Tuning an antibody against acylphosphatase

This site on acylphosphatase poses a mixed chemical problem. Glycine- and proline-containing loops lie beside tyrosines and arginines, so a binder must accommodate exposed backbone, nonpolar surface and positive charge together.

Target sequence: MNKRIEAIIHGRVQGVAFRYYTDKQARLLGLCGWVANRPDGTVRVVAEGPEPNLRKFAEWLHQGPPAARVDFVDLNWLDATGEFRDFTIRG

Starting antibody Fv: VH: QVQLVQSGAEVKKPGASVKVSCKASGYTFIDNIINWVRQAPGQGLEWMGDIALIDSDTQYDKKFQGRVTMTRDTSISTAYMELSRLRSDDTAVYYCARAPLFSRPDSSMDVWGQGTTVTVSS VL: DIQMTQSPSFLSASVGDRVTITCRASQGISKDLAWYQQKPEKAPKRLIYAASKLQSGVPSRFSGSGSGTEFTLTISSLQPEDFATYYCQQVYGQYFTFGQGTKLEIK

Modelled complex:
Amino acid sequence: MNKRIEAIIHGRVQGVAFRYYTDKQARLLGLCGWVANRPDGTVRVVAEGPEPNLRKFAEWLHQGPPAARVDFVDLNWLDATGEFRDFTIRG
Amino acid sequence: QVQLVQSGAEVKKPGASVKVSCKASGYTFIDNIINWVRQAPGQGLEWMGDIALIDSDTQYDKKFQGRVTMTRDTSISTAYMELSRLRSDDTAVYYCARAPLFSRPDSSMDVWGQGTTVTVSS
Amino acid sequence: DIQMTQSPSFLSASVGDRVTITCRASQGISKDLAWYQQKPEKAPKRLIYAASKLQSGVPSRFSGSGSGTEFTLTISSLQPEDFATYYCQQVYGQYFTFGQGTKLEIK
Repeated sequence: MNKRIEAIIHGRVQGVAFRYYTDKQARLLGLCGWVANRPDGTVRVVAEGPEPNLRKFAEWLHQGPPAARVDFVDLNWLDATGEFRDFTIRG
Repeated sequence: QVQLVQSGAEVKKPGASVKVSCKASGYTFIDNIINWVRQAPGQGLEWMGDIALIDSDTQYDKKFQGRVTMTRDTSISTAYMELSRLRSDDTAVYYCARAPLFSRPDSSMDVWGQGTTVTVSS
Repeated sequence: DIQMTQSPSFLSASVGDRVTITCRASQGISKDLAWYQQKPEKAPKRLIYAASKLQSGVPSRFSGSGSGTEFTLTISSLQPEDFATYYCQQVYGQYFTFGQGTKLEIK
């Protein structure tokens, strides 16, 4: 069943290719949505897809890419909207 | 040998922009994060920001937000720092310095360029 | 922002002396601290990373210790080539910051 997660990723997470590796993980897991850097230093992620794949994706978000230090992931589970056709990197 | 070679000294007038280059040699360019650090005459080191070279993911110190742009050209293994709307207190030596992208959790700078002197005067 | 305070700002010492430079962070930074040496007209050179790990090619008379908010750089027996300015840097926060530097001079 398709679900949705919305995540705010806190820590040293910008300047470390977080969006690049998030995009790779999402595509590997067949997920749609987006990832973006925010002015407050966080990374924001919205992803939709099969719940088992989203669980794997959420686990990865807590670790992040090698150069990152992820301190906290504010993660919410929602019903999928079906609005996305692809995964994209936003601003 | 791992090397970062920077462009030559620049003299600029207030209000102009400067673009400093930093050419890397000795291994895989995109597997690195390039930091930019400046040092005003007789002063300490000041971090300006960094760029992950694989995707141009940048982070700028708040002091330079809106005036600094860090970019790269992977085809020539070169990183760039551009500082706009220059003021006399931007007179400094500007360094590029690298940290490996895959060396967790070591974000400090193991290789430094030779520095580029930028002088801003009327 | 995480502020880094070095002490002393100036240090006068003789060849052979044991020298200790301290660095205090305004908040905990785990072990995410590096030490750099800078000689006049030269780029900085990394000596220590991750608070205590010695950079390859750096003499073993240099050592680092500490975690959290208090860090030290120690030179066990000062050599003529060690007279320079030393900087600590935190690499924990969103923005990296350097200490103000410690100038080590010949007595």

All structures and binding effects here are computed predictions, with no experimental measurement behind them. H: and L: mark the antibody's heavy and light chains, and unprefixed residues belong to the target. Numbering is sequential along each chain. Each mutant is made from and compared with the parent, meaning the best design so far.

1. Q: H:D55 in CDR-H2 rests against A17 and Y20, while L:G93 in CDR-L3 grazes R12. Could H:D55Y/L:G93E give the binder a tighter hold? A: No, a looser hold is predicted, and the parent stays. The tyrosine touches Y20 and I89, and the glutamate only brushes R12 and R69. Despite new contacts elsewhere, H:D50 loses its salt bridge to R12 and H:A52 leaves V16 and A17. The larger ring may displace CDR-H2, though either substitution could be responsible.

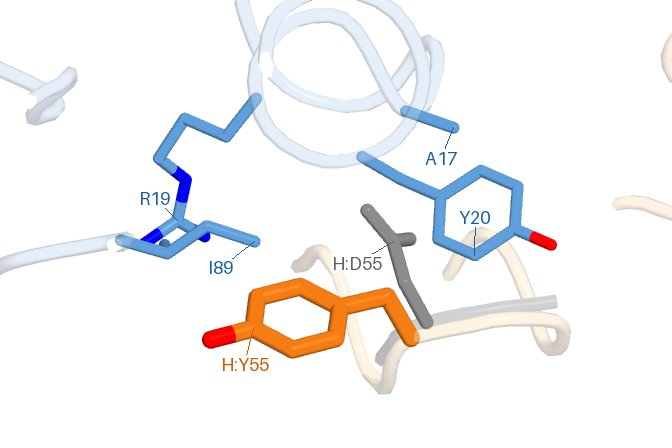
H:D55Y beside A17, R19, Y20 and I89, with the old side chain gray, the new one orange and target residues blue. Dashes in these pictures mark polar contacts in a single prediction; the text counts only contacts that most of the models share.

2. Q: H:D57 in CDR-H2 hydrogen-bonds to N37 and the backbone of G15, V16 and A17, and forms a salt bridge with R19. L:Y92 in CDR-L3 lies against R69 and hydrogen-bonds to it through its own backbone. Is the effect of H:D57L/L:Y92V on affinity positive, negative, or null? A: Strongly negative, in the prediction. No reliable bound arrangement emerges. Leucine cannot reproduce the carboxylate's polar network, a likely cause that this pair does not isolate.

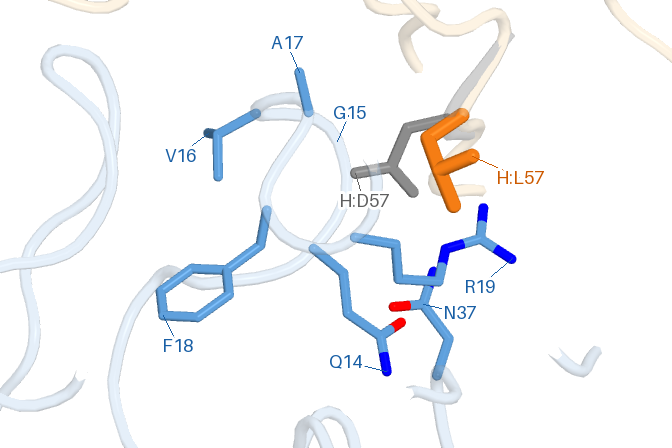
H:D57L overlaid on the parent's pose, with Q14 through R19 and N37.

3. Q: H:L101 in CDR-H3 skims V16, A17, Y21, P66 and A67. Should H:L101F be considered a gain-of-binding mutant? A: No, predicted binding is about neutral, so leucine stays. Phenylalanine settles against all those residues, but neighboring H:F102 loses contact with Y21. The changes may offset each other.

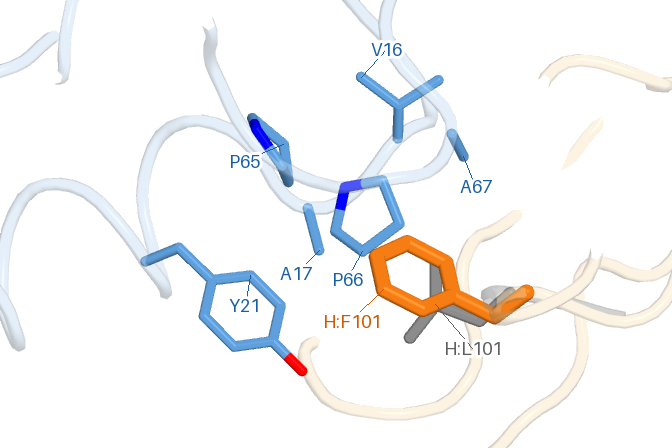
H:L101F among V16, A17, Y21 and P65 through A67.

4. Q: H:S107 in CDR-H3 lightly touches R12 and A67, and L:D32 in CDR-L1 just reaches R69. Does H:S107T/L:D32G raise binding? A: It doesn't; computed binding is roughly flat. Threonine meets A67 and H:L101 gains packing with V16 and A17, while glycine makes no lasting contact and H:R104 loses its hydrogen bond to the P66 backbone. Gains and losses plausibly balance.

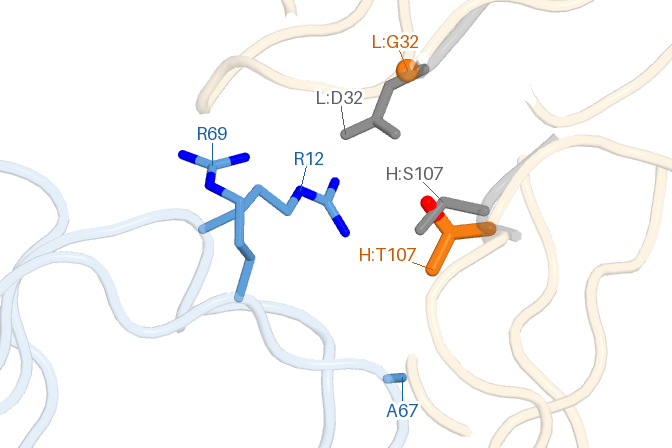
H:S107T/L:D32G with R12, A67 and R69.

5. Q: H:T58 in CDR-H2 has only a glancing contact with G15. Could H:T58E tighten the hold? A: No, the modelled hold stays similar. Glutamate brushes R19 without forming a salt bridge, suggesting that merely placing opposite charges nearby achieves little.

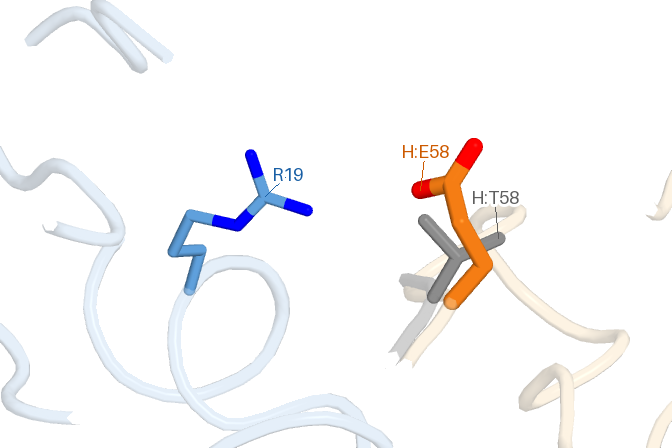
H:T58E near R19.

6. Q: H:A52 in CDR-H2 sits against V16 and A17. Is the effect of H:A52N on affinity positive, negative, or null? A: The predicted effect is negative. Asparagine keeps only A17. H:D57 loses its hydrogen bond to the V16 backbone, H:D55 its A17 contact, and H:D50 its R12 salt bridge. Some packing appears elsewhere, but the larger, polar side chain probably disturbs a close fit.

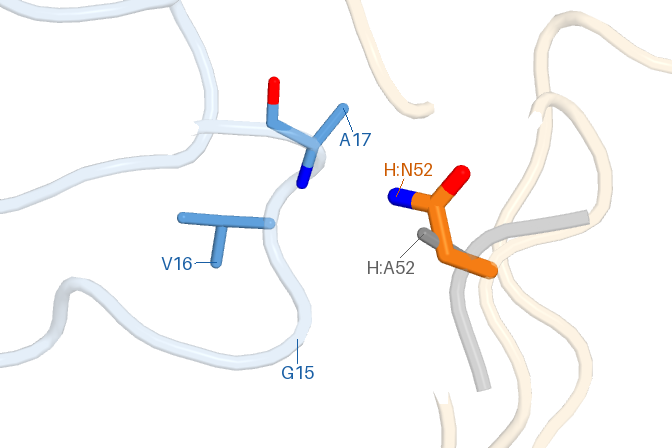
H:A52N beside G15, V16 and A17.

7. Q: L:D32 lies at the edge of R69. Should L:D32E count as a gain-of-binding mutant? A: No, it is predicted to be about neutral. The longer acid still scarcely reaches R69, which may be why little changes. Meanwhile, H:R104 trades its bond to the P66 backbone for packing with A67 and A68.

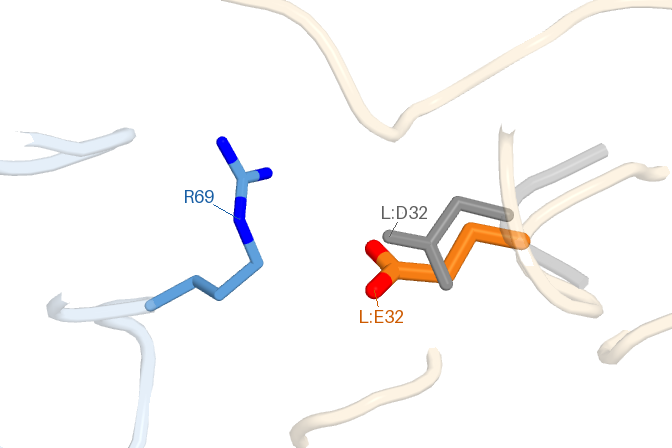
L:D32E near R69.

8. Q: H:I33 in CDR-H1 grazes G15, V16 and A67. Does H:I33Y raise binding? A: It doesn't; it sharply lowers predicted binding. The antibody cannot be placed with confidence, so there are no new contacts to interpret. Perhaps the space beside these target loops is too small for tyrosine.

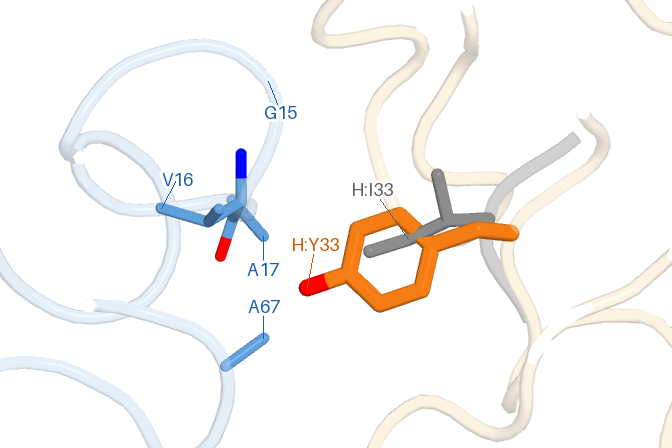
H:I33Y with G15, V16, A17 and A67.

9. Q: H:A52 meets V16 and A17, while H:D57 engages the backbone of that loop, R19 and N37. Could H:A52W/H:D57Y give a tighter hold? A: No, a far looser hold is expected, and the complex has no dependable geometry. Crowding by the rings and loss of the carboxylate are both plausible causes, and cannot be separated here.

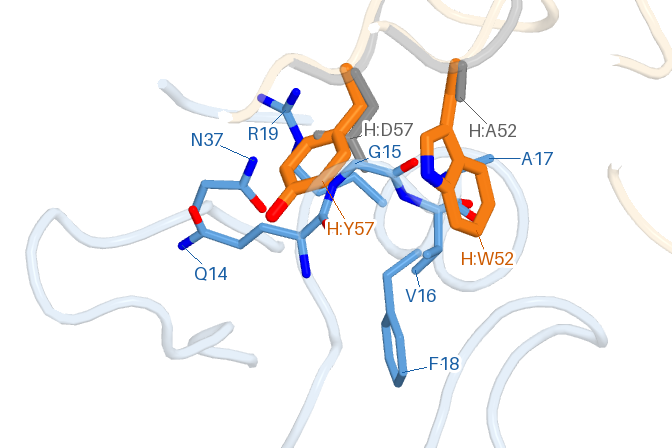
H:A52W/H:D57Y overlaid on the parent's pose, with Q14 through R19 and N37.

10. Q: H:L101 loosely borders V16, A17, Y21, P66 and A67. Is the effect of H:L101V on affinity positive, negative, or null? A: Essentially null, as computed, so the starting design remains the parent. Valine retains faint contact with P66 and A67. Leucine's extra reach apparently contributes little.

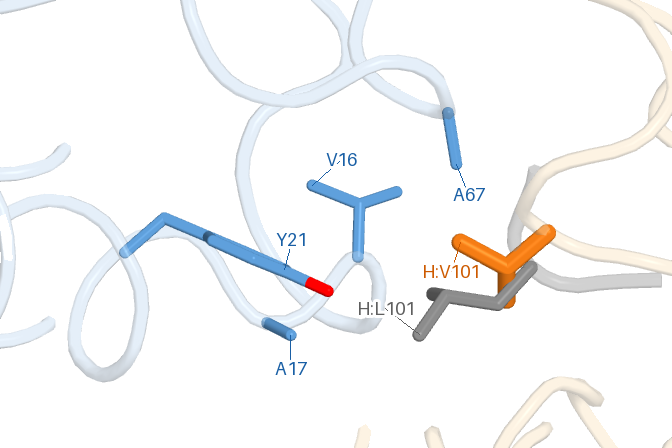
H:L101V with V16, A17, Y21 and A67.

11. Q: H:P105 in CDR-H3 has no persistent contact with the target. Should H:P105I be considered a gain-of-binding mutant? A: Yes, the predicted gain is large, and this mutant becomes the parent. Isoleucine makes no lasting contact either, but adjacent H:R104 gains packing with Q63 and gives up its bond to the P66 backbone. These contacts hardly explain so large an effect. Removing proline's backbone constraint may let the loop settle more favorably.

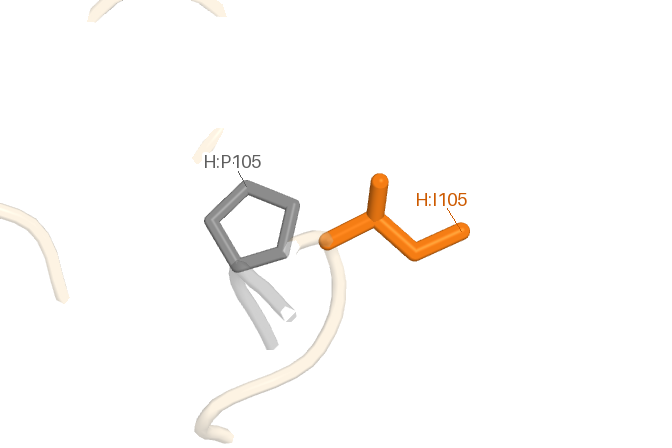
H:P105I, with no target residue close enough to be drawn.

12. Q: In the new parent, H:L101 still skims V16, A17, Y21, P66 and A67. Does H:L101H raise binding? A: It doesn't; modelled binding falls. Histidine lies against Y21, and H:F102 loses that contact. Phenylalanine at H:101 causes the same loss without a penalty in the earlier parent, so histidine's polarity in this largely nonpolar patch is the likelier cause.

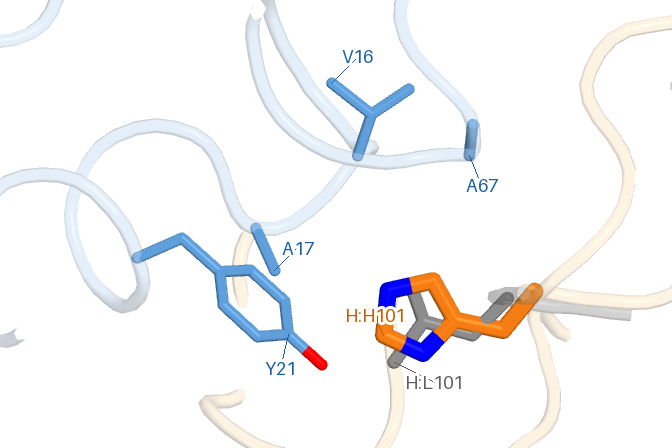
H:L101H with V16, A17, Y21 and A67.

13. Q: H:F102 in CDR-H3 rests on Y21. Could H:F102L give the binder a tighter hold? A: Yes, a tighter hold is predicted, and the substitution joins H:P105I in the parent. Leucine only brushes Y21 and P66, while H:L101 now fits against V16. The smaller side chain may give its neighbor room to settle.

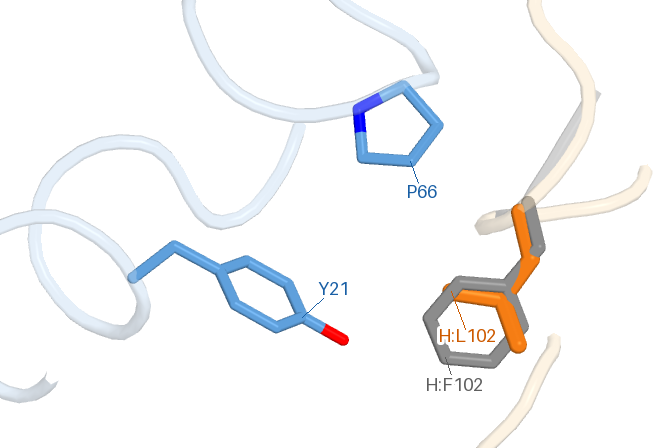
H:F102L beside Y21 and P66.

14. Q: H:D55 lies against A17 and Y20. Is the effect of H:D55R on affinity positive, negative, or null? A: The computed effect is strongly negative, with no trustworthy placement of the antibody. Arginine may be too bulky here and may be repelled by nearby R19. A size limit would also fit the mutant carrying H:D55Y.

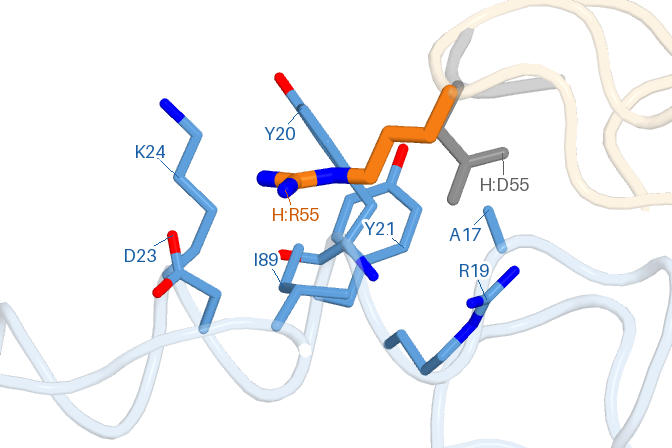
H:D55R overlaid on the parent's pose, with nearby residues including A17, R19, Y20 and K24.

15. Q: H:R104 in CDR-H3 now contacts Q63 and P66 and hydrogen-bonds to the backbone of G64 and P65. L:F96 in CDR-L3 leans on R12. Should H:R104L/L:F96V count as a gain-of-binding mutant? A: No, a large loss is predicted, and the parent stays. Leucine keeps only P66, and valine loses R12, although H:L101 picks up A17. The missing hydrogen bonds, the missing ring, or both could account for the loss.

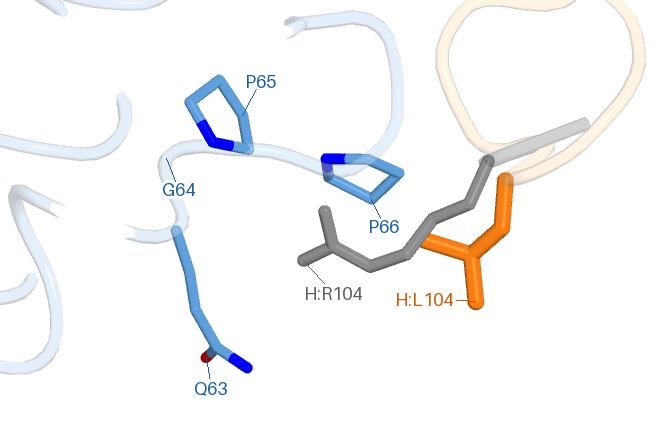
H:R104L beside Q63, G64, P65 and P66.

16. Q: In this parent, H:S107 hydrogen-bonds to R12, while L:Y92 touches R69 and bonds to it through its own backbone. Does H:S107Q/L:Y92K raise binding? A: It does in the prediction, and both substitutions are kept. Glutamine rests on A67, and lysine lies along R69 while forming a salt bridge with D71. H:D50 regains its R12 salt bridge, H:D57 meets Q14, and the H:R104 backbone bonds to R69. These additions may outweigh the lost bond from H:Q59 to the Q14 backbone and the lost packing of H:L101 on V16, but neither substitution can be credited alone.

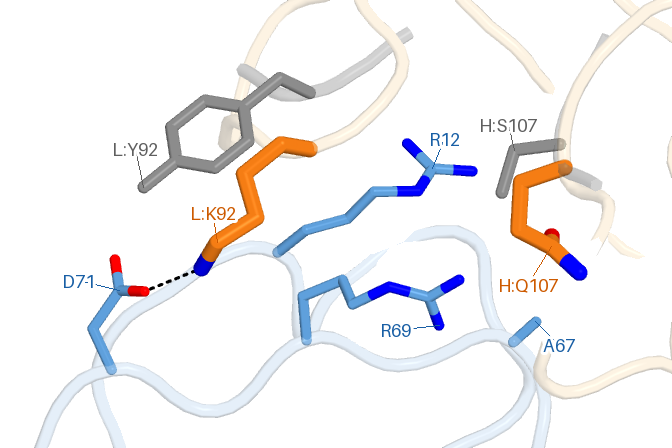
H:S107Q/L:Y92K with R12, A67, R69 and D71.

The best design overall carries H:F102L/H:P105I/H:S107Q/L:Y92K. It is predicted to bind far better than the start, with a confidently modelled interface.

Final sequence: VH: QVQLVQSGAEVKKPGASVKVSCKASGYTFIDNIINWVRQAPGQGLEWMGDIALIDSDTQYDKKFQGRVTMTRDTSISTAYMELSRLRSDDTAVYYCARAPLLSRIDQSMDVWGQGTTVTVSS VL: DIQMTQSPSFLSASVGDRVTITCRASQGISKDLAWYQQKPEKAPKRLIYAASKLQSGVPSRFSGSGSGTEFTLTISSLQPEDFATYYCQQVKGQYFTFGQGTKLEIK

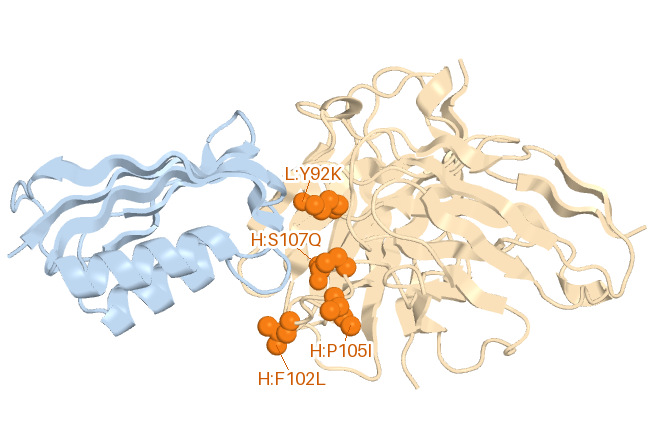
The final complex, with the target pale blue, the binder pale orange and side chains that differ from the start as orange spheres.

What does this target want from a binder? The predictions favor aspartate at H:57, facing the G15 to A17 backbone, R19 and N37, with compact neighbors in H:A52 and H:D55. They favor keeping arginine at H:104 to bond with the G64 and P65 backbone, and an aromatic ring at L:96 against R12, although the evidence for H:57, H:104 and L:96 comes from paired substitutions. In the best model, charges are matched: H:D50 with R12, L:D32 with R69, and L:K92 with D71.

Within CDR-H3, the predictions prefer isoleucine over proline at H:105, leucine over phenylalanine at H:102, and a nonpolar residue at H:101, with glutamine at H:107 favored alongside L:K92. They argue against a bulky ring at H:33, larger side chains at H:52, arginine at H:55, and giving up the polar groups that engage the target's backbone.